The target was a carrier domain-containing protein from Pseudonocardia, possibly a single domain of it.

Target sequence: MTTLTDDDARAIVLDALRAVAPGPELDALGPHDDLRDTLGLDSLDFLAVVRRVSERSGRRIEEDDYGRLGDLEGWVALLAGGG

Starting antibody Fv: VH: EVQLVESGGGLVQPGGSLRLSCAASGFTLRYDLMNWVRQAPGKGLEWVGEIFNIPVFRTTHYAESVKGRFTISRDDSKNSLYLQMNSLKTEDTAVYYCARLTVELLSDDGLEFGFDPWGQGTTVTVSS VL: DIVMTQTPLSLSVTPGQPASISCKSSQSLPGIRIYSPMNWVLQKPGQSPQRLIYEDPKRVSGVPDRFSGSGSGTDFTLKISRVEAEDVGVYYCMQFRRPKTFGQGTKLEIK

This is the structural model for those sequences.
Amino acid sequence: MTTLTDDDARAIVLDALRAVAPGPELDALGPHDDLRDTLGLDSLDFLAVVRRVSERSGRRIEEDDYGRLGDLEGWVALLAGGG
Amino acid sequence: EVQLVESGGGLVQPGGSLRLSCAASGFTLRYDLMNWVRQAPGKGLEWVGEIFNIPVFRTTHYAESVKGRFTISRDDSKNSLYLQMNSLKTEDTAVYYCARLTVELLSDDGLEFGFDPWGQGTTVTVSS
Amino acid sequence: DIVMTQTPLSLSVTPGQPASISCKSSQSLPGIRIYSPMNWVLQKPGQSPQRLIYEDPKRVSGVPDRFSGSGSGTDFTLKISRVEAEDVGVYYCMQFRRPKTFGQGTKLEIK
Repeated sequence: MTTLTDDDARAIVLDALRAVAPGPELDALGPHDDLRDTLGLDSLDFLAVVRRVSERSGRRIEEDDYGRLGDLEGWVALLAGGG
Repeated sequence: EVQLVESGGGLVQPGGSLRLSCAASGFTLRYDLMNWVRQAPGKGLEWVGEIFNIPVFRTTHYAESVKGRFTISRDDSKNSLYLQMNSLKTEDTAVYYCARLTVELLSDDGLEFGFDPWGQGTTVTVSS
Repeated sequence: DIVMTQTPLSLSVTPGQPASISCKSSQSLPGIRIYSPMNWVLQKPGQSPQRLIYEDPKRVSGVPDRFSGSGSGTDFTLKISRVEAEDVGVYYCMQFRRPKTFGQGTKLEIK
């Protein structure tokens, strides 16, 4: 099992976010900014991000994980931190 | 096999209330974005609303025609979706379907959205 | 709200002949790194709506793909290369942004 670095995890998440919300808000995204509010993500966008991140990382993302995924660092912690 | 079954339709007077149920089998309903769609007699399809109730991403949304009158909820212990309809109007007469939103990966790394499965529908008639 | 406008609203086709259904959105539906936030729904006579299964064009050779979707921005097309009797019904386009909306439907009949 390959453990992602924080940088690799961040790159995967930012790529998935760019697929649904390209624009200057993404370029200026802080690690603790609320993704929904900052990027205007709806539930369709969220599901697309989850699917794409899961595919690119090889990590299954369960509903119990979703509560941790409100900001970039929550995503990175899930993918790189294990658990 | 994934399946959705609606129930609770019936005849109700204008101003009345009715609660529809949608029982899911073959998948865990809380993992998916669930929708209600309706079809008035002889008419096309109309989206009613959606639920994806996660604490960070609360996404209960409704069509303008039903906002304030209809409420979507779910009961995870029963793997069921509900539509509470209040202040019913004759224009709410329709067959009501529940449907699951899917996001599928295509061979070229693209994504495709769709409603699958759909339930069989339950009929609501709002009439004096 | 994004309005989806279908043409034609009714279509009568000889079996084995092609059919084409157009769907136009009132606003651009950008599909950055994904195909589109829209898809097609089929409702056969007397049945619930169902997801229209049209195949990935890159699927295994030797399995013909009678249904294909195309388009971007505001203009989308569903094509049926050879209409069969089981294809009768009403075809709806729909878009998945909020609020989700459907086209008026196109009734396909066999002539």

The largely helical site centred on hydrophobic Leu44, Phe46 and Leu47, bordered by charged residues such as Asp45, Arg51 and Glu63. Binder residues are marked VH or VL, and unmarked residues belong to the target; numbering is sequential along each chain. All structures and binding outcomes were predicted by computer, not measured.

## Round 1

VH F52I with VL R33Y ranked level with the starting design, which remained the incumbent. VH Phe52 had rested against Ser43, Phe46 and Leu47, whereas isoleucine reached only Ser43. Closer contact of VL Tyr33 with Ala19, and of VH Pro55 with Tyr66, may have compensated.

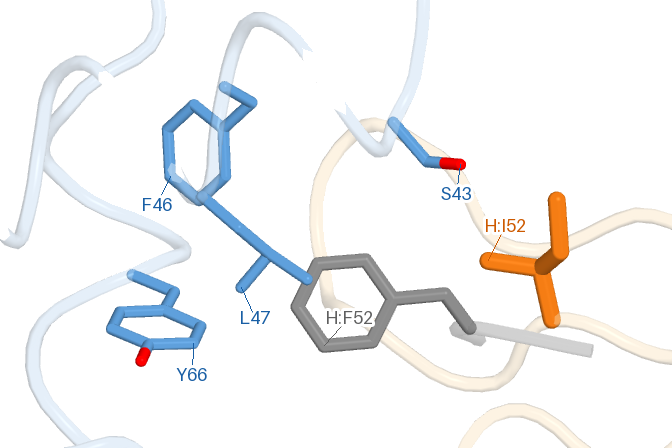
VH F52I beside Ser43, Phe46, Leu47 and Tyr66, with the old side chain gray, the new one orange and target residues blue. Here and below, any dashes link polar atoms that lie close in one sampled model; the description keeps to bonds found in a majority of the models.

## Round 2

VH R30H was predicted to be harmless, but was not retained. Histidine gave up the arginine's salt bridges to Glu63 and Asp64, while VH Val56 gained contact with Gly70. Those charge pairs apparently contributed little.

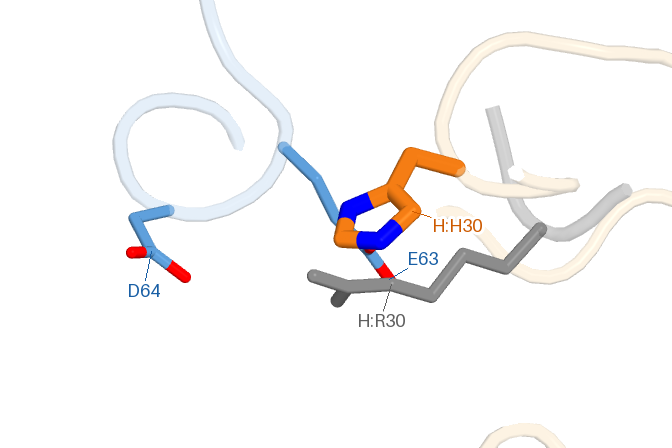
VH R30H beside Glu63 and Asp64.

## Round 3

VH F57K/L101Y ranked worse. VH Phe57 had lain against Arg36 and Phe46, and VH Leu101 had grazed Leu44 and Leu47. The variant could not be placed reliably, so the cause was uncertain: lysine may have been repelled by Arg36, or tyrosine may have been too bulky.

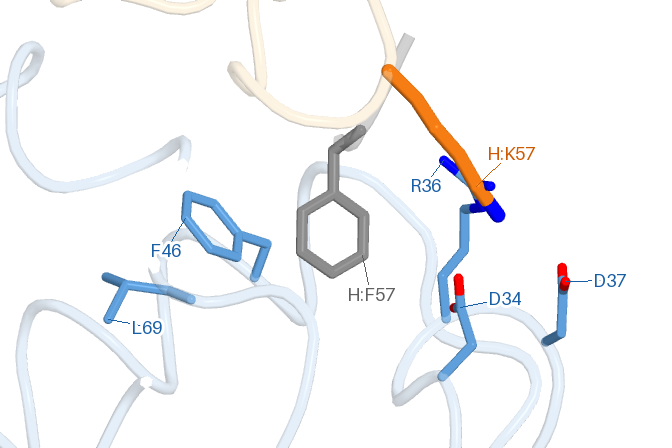
VH F57K, laid onto the incumbent's pose, near Asp34, Arg36, Asp37 and Phe46.

## Round 4

VH L101V/L105K was favored by the calculation and became the incumbent. VH Val101 only brushed Leu44, and VH Lys105 met Glu55 more loosely than leucine had, so neither directly explained the gain. The benefit may have arisen elsewhere, as VH Val56 reached Phe46 and Gly70, and VH Val103 formed a backbone hydrogen bond to Arg51.

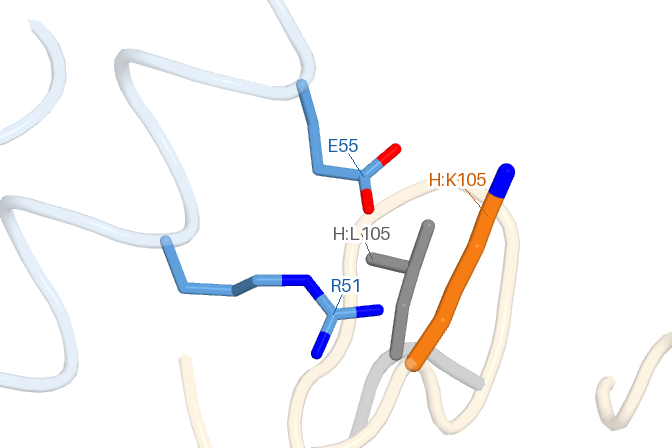
VH L105K beside Arg51 and Glu55.

## Round 5

VH F52L/I54Y/D109Y/F113M was expected to be a far weaker binder. It removed the aromatic rings covering Phe46, Leu47 and Leu44, enlarged a side chain beside Tyr66, and eliminated the charge that paired VH Asp109 with Arg56. No dependable complex emerged, and no single substitution could be blamed.

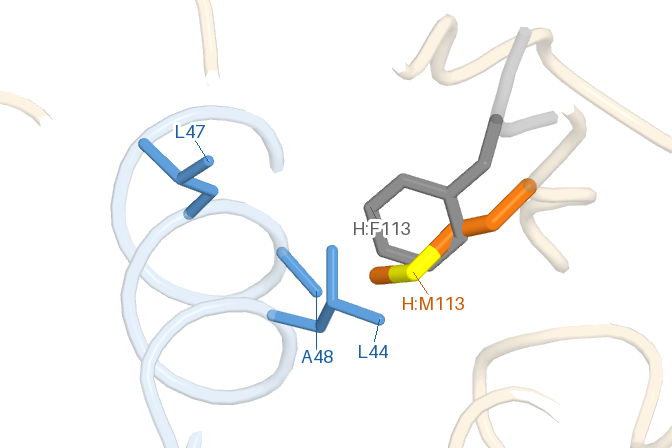
VH F113M beside Leu44, Leu47 and Ala48.

## Round 6

VH V103L with VL Y35F left the ranking essentially unchanged and was not adopted. VH Leu103 preserved the contacts with Leu47 and Arg51, including the backbone hydrogen bond. VL Phe35 stayed against Ala48 but lacked the hydroxyl that had bonded to Asp45, suggesting that this bond was dispensable.

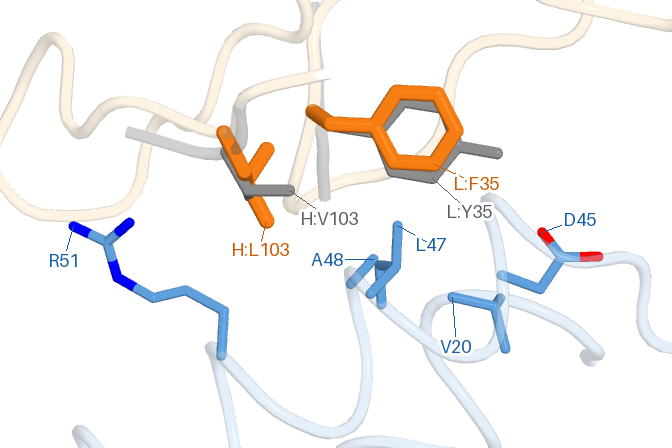
VL Y35F and VH V103L near Asp45, Leu47, Ala48 and Arg51.

## Round 7

The calculation disfavored VH Y31R/F52W/F57P/D109N. VH Trp52 kept the phenylalanine's partners, and VH Arg31 added a salt bridge to Asp64. However, proline abandoned the broad patch that VH Phe57 had covered (Arg36, Leu41, Asp42, Ser43 and Phe46), and VH Asn109 lost the links to Arg52 and Arg56. The pose shifted, and these losses plausibly outweighed the new contacts.

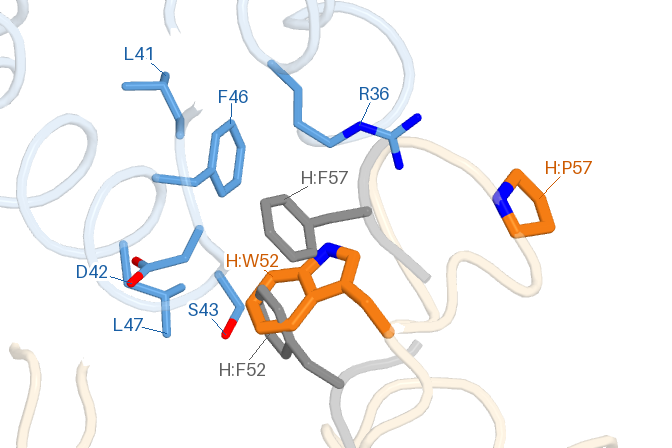
VH F52W/F57P near Arg36, Ser43, Phe46 and Leu47.

## Round 8

VH V56W was predicted to be helpful and was carried forward. Valine had contacted Phe46, Tyr66, Gly67 and Gly70. The larger tryptophan extended to Arg36 and Leu69 and hydrogen-bonded to the Tyr66 backbone, probably profiting from both wider coverage and a polar anchor. VH Tyr31 also gained contact with Asp64 and Tyr66.

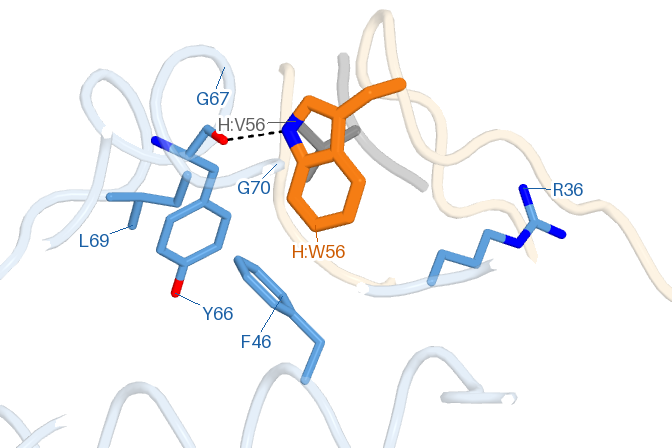
VH V56W among Arg36, Phe46, Tyr66, Gly67, Leu69 and Gly70.

## Round 9

VH W56P/F57V/V101Y with VL R33S was a poorer predicted binder. With both CDR-H2 rings gone, VH Pro56 and VH Val57 merely skimmed Gly67 and Arg36, respectively, and VL Ser33 scarcely reached Ala19. VH Tyr101 met Leu44 in a shifted pose, which apparently did not offset the lost surface.

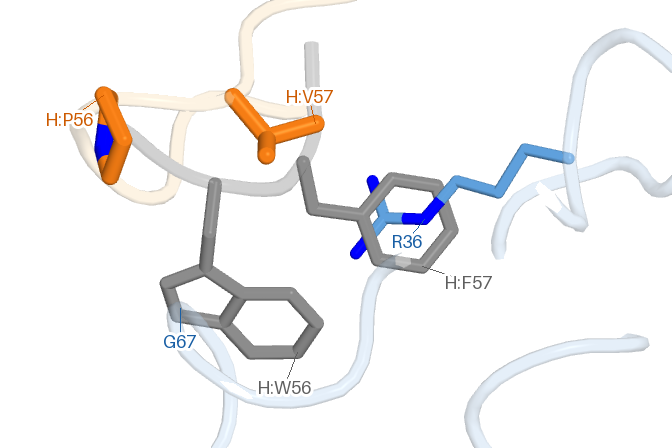
VH W56P/F57V beside Arg36 and Gly67, with the incumbent laid onto the new pose.

## Round 10

VH W56Y with VL F96W ranked worse than the incumbent. Tyrosine contacted only Tyr66 and Gly67, without the backbone hydrogen bond, while VL Trp96 pressed closer to Leu44 and the pose moved. An aromatic ring at VH 56 thus seemed insufficient in itself, although the bulkier VL residue could also have been responsible.

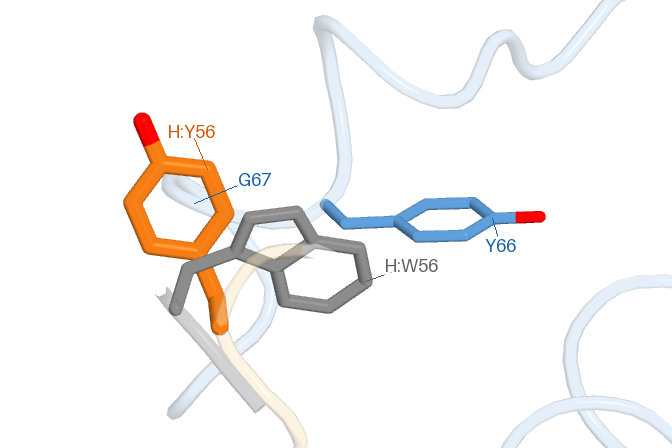
VH W56Y beside Tyr66 and Gly67, with the incumbent laid onto the new pose.

## Round 11

VH I54V/W56V/K105L with VL Y35H was expected to be a stronger binder and became the incumbent, reversing two earlier substitutions. VH Val54 added Phe46 to its Tyr66 contact, VH Val56 still covered Phe46, Gly67, Leu69 and Gly70, and VH Leu105 stayed against Glu55. VL His35 relinquished Asp45 and Ala48.

Elsewhere, VH Glu50 hydrogen-bonded to Ser43, VH Val101 settled against Leu47, and VL Ile32 reached Ala48. A better fit over the site's centre may have outweighed the loss of tryptophan's hydrogen bond, but individual contributions were not separable.

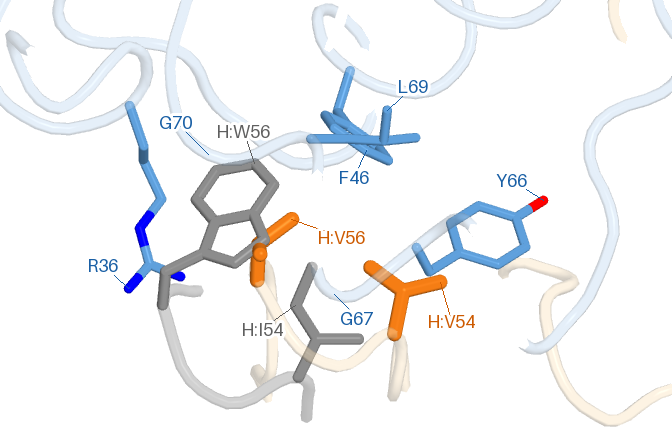
VH I54V/W56V near Phe46, Tyr66, Gly67, Leu69 and Gly70.

## Round 12

VH F52M with VL R97I was predicted to be very harmful, and no reliable pose resulted. VL Arg97 had formed salt bridges with Asp42 and Asp45, which isoleucine could not replace, and VH Phe52 had covered Ser43, Phe46 and Leu47. Because loss of that ring was tolerated in round 1, the missing charge was the likelier cause.

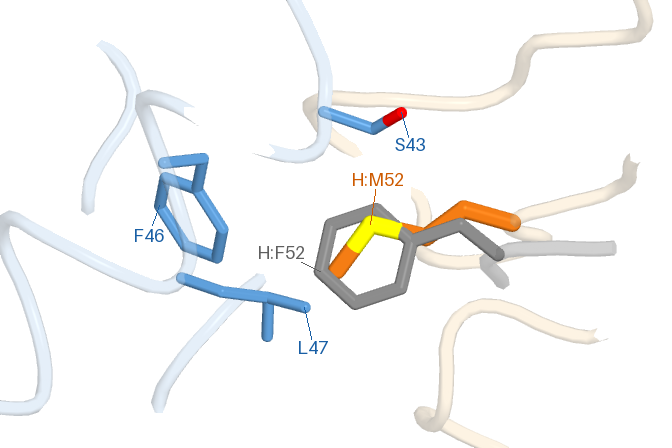
VH F52M beside Ser43, Phe46 and Leu47.

## Round 13

VH V101I/V103Y ranked far worse. Both valines had contacted Leu47, but neither replacement did, and VH Leu33 lost it too. VH Tyr103 remained against Arg51 without the backbone hydrogen bond. The larger side chains may have kept CDR-H3 from seating on this helix.

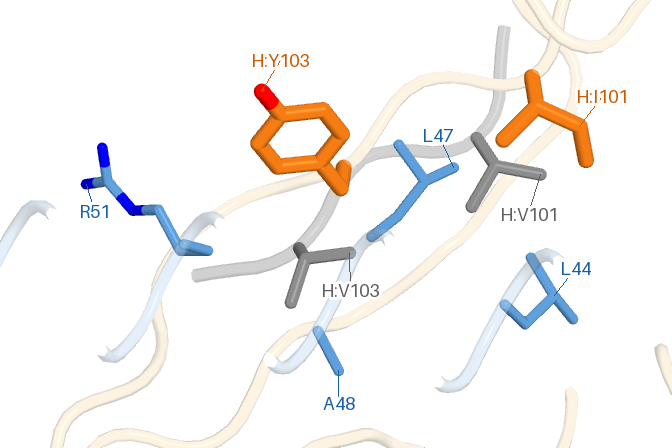
VH V101I/V103Y near Leu44, Leu47, Ala48 and Arg51.

## Round 14

VH V101L, a return to the starting residue, was disfavored by the calculation. Leucine leaned on Leu44 instead of Leu47, and hydrogen bonds from VH Val103 to Arg51 and from VL Arg33 to Asp15 disappeared. This isolated a preference for valine, probably for its compactness, and suggested that it had contributed in round 4.

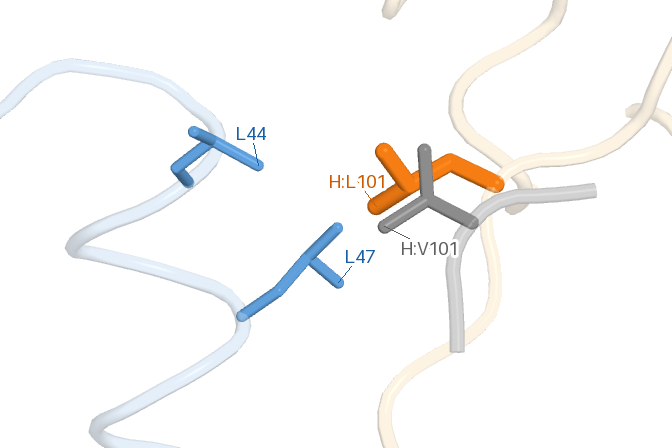
VH V101L beside Leu44 and Leu47.

## Round 15

VH Y31M/T59V was a better predicted binder and was retained. Methionine lay against Glu63 and Tyr66 as tyrosine had, and valine, like threonine, only grazed Arg36 and Ser43. VH Val54 lost Phe46. These contacts did not explain the improvement.

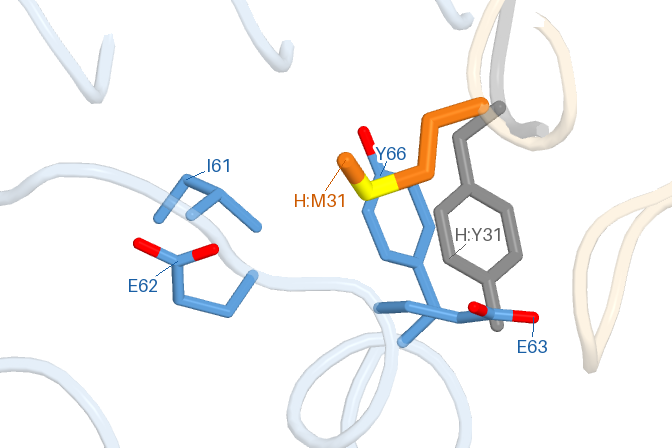
VH Y31M near Ile61, Glu62, Glu63 and Tyr66.

## Final design and target preferences

The best design, from round 15, carried VH Y31M/I54V/T59V/L101V and VL Y35H. It ranked far better than the start, with a confidently predicted interface.

Final sequence: VH: EVQLVESGGGLVQPGGSLRLSCAASGFTLRMDLMNWVRQAPGKGLEWVGEIFNVPVFRVTHYAESVKGRFTISRDDSKNSLYLQMNSLKTEDTAVYYCARVTVELLSDDGLEFGFDPWGQGTTVTVSS VL: DIVMTQTPLSLSVTPGQPASISCKSSQSLPGIRIHSPMNWVLQKPGQSPQRLIYEDPKRVSGVPDRFSGSGSGTDFTLKISRVEAEDVGVYYCMQFRRPKTFGQGTKLEIK

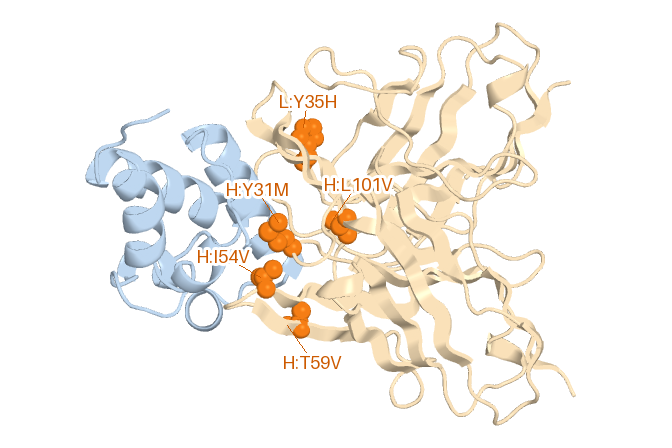
The final complex, with the target pale blue, the binder pale orange and side chains differing from the start as orange spheres.

The predictions favored hydrophobic coverage of the site's centre, with VH Phe52 and VH Phe57 around Ser43 and Phe46, VH Phe113 on Leu44, and compact aliphatic residues near Leu47: valine at VH 101, and valine or leucine at VH 103. At VH 56, both valine and tryptophan suited the surface spanning Phe46 and Gly67 to Gly70. Favored designs also paired VL Arg97 with Asp42 and Asp45, and VH Asp109 with Arg52 or Arg56, whereas the VH Arg30 salt bridges and VL Tyr35 hydrogen bond appeared optional.

The calculation disfavored variants that enlarged VH Val101, placed tyrosine at VH 103, put proline or tyrosine at VH 56, replaced VH Phe57, or neutralized VL Arg97 or VH Asp109. Of these, only leucine at VH 101 was tested alone, so the other cautions remained inferences from combined substitutions.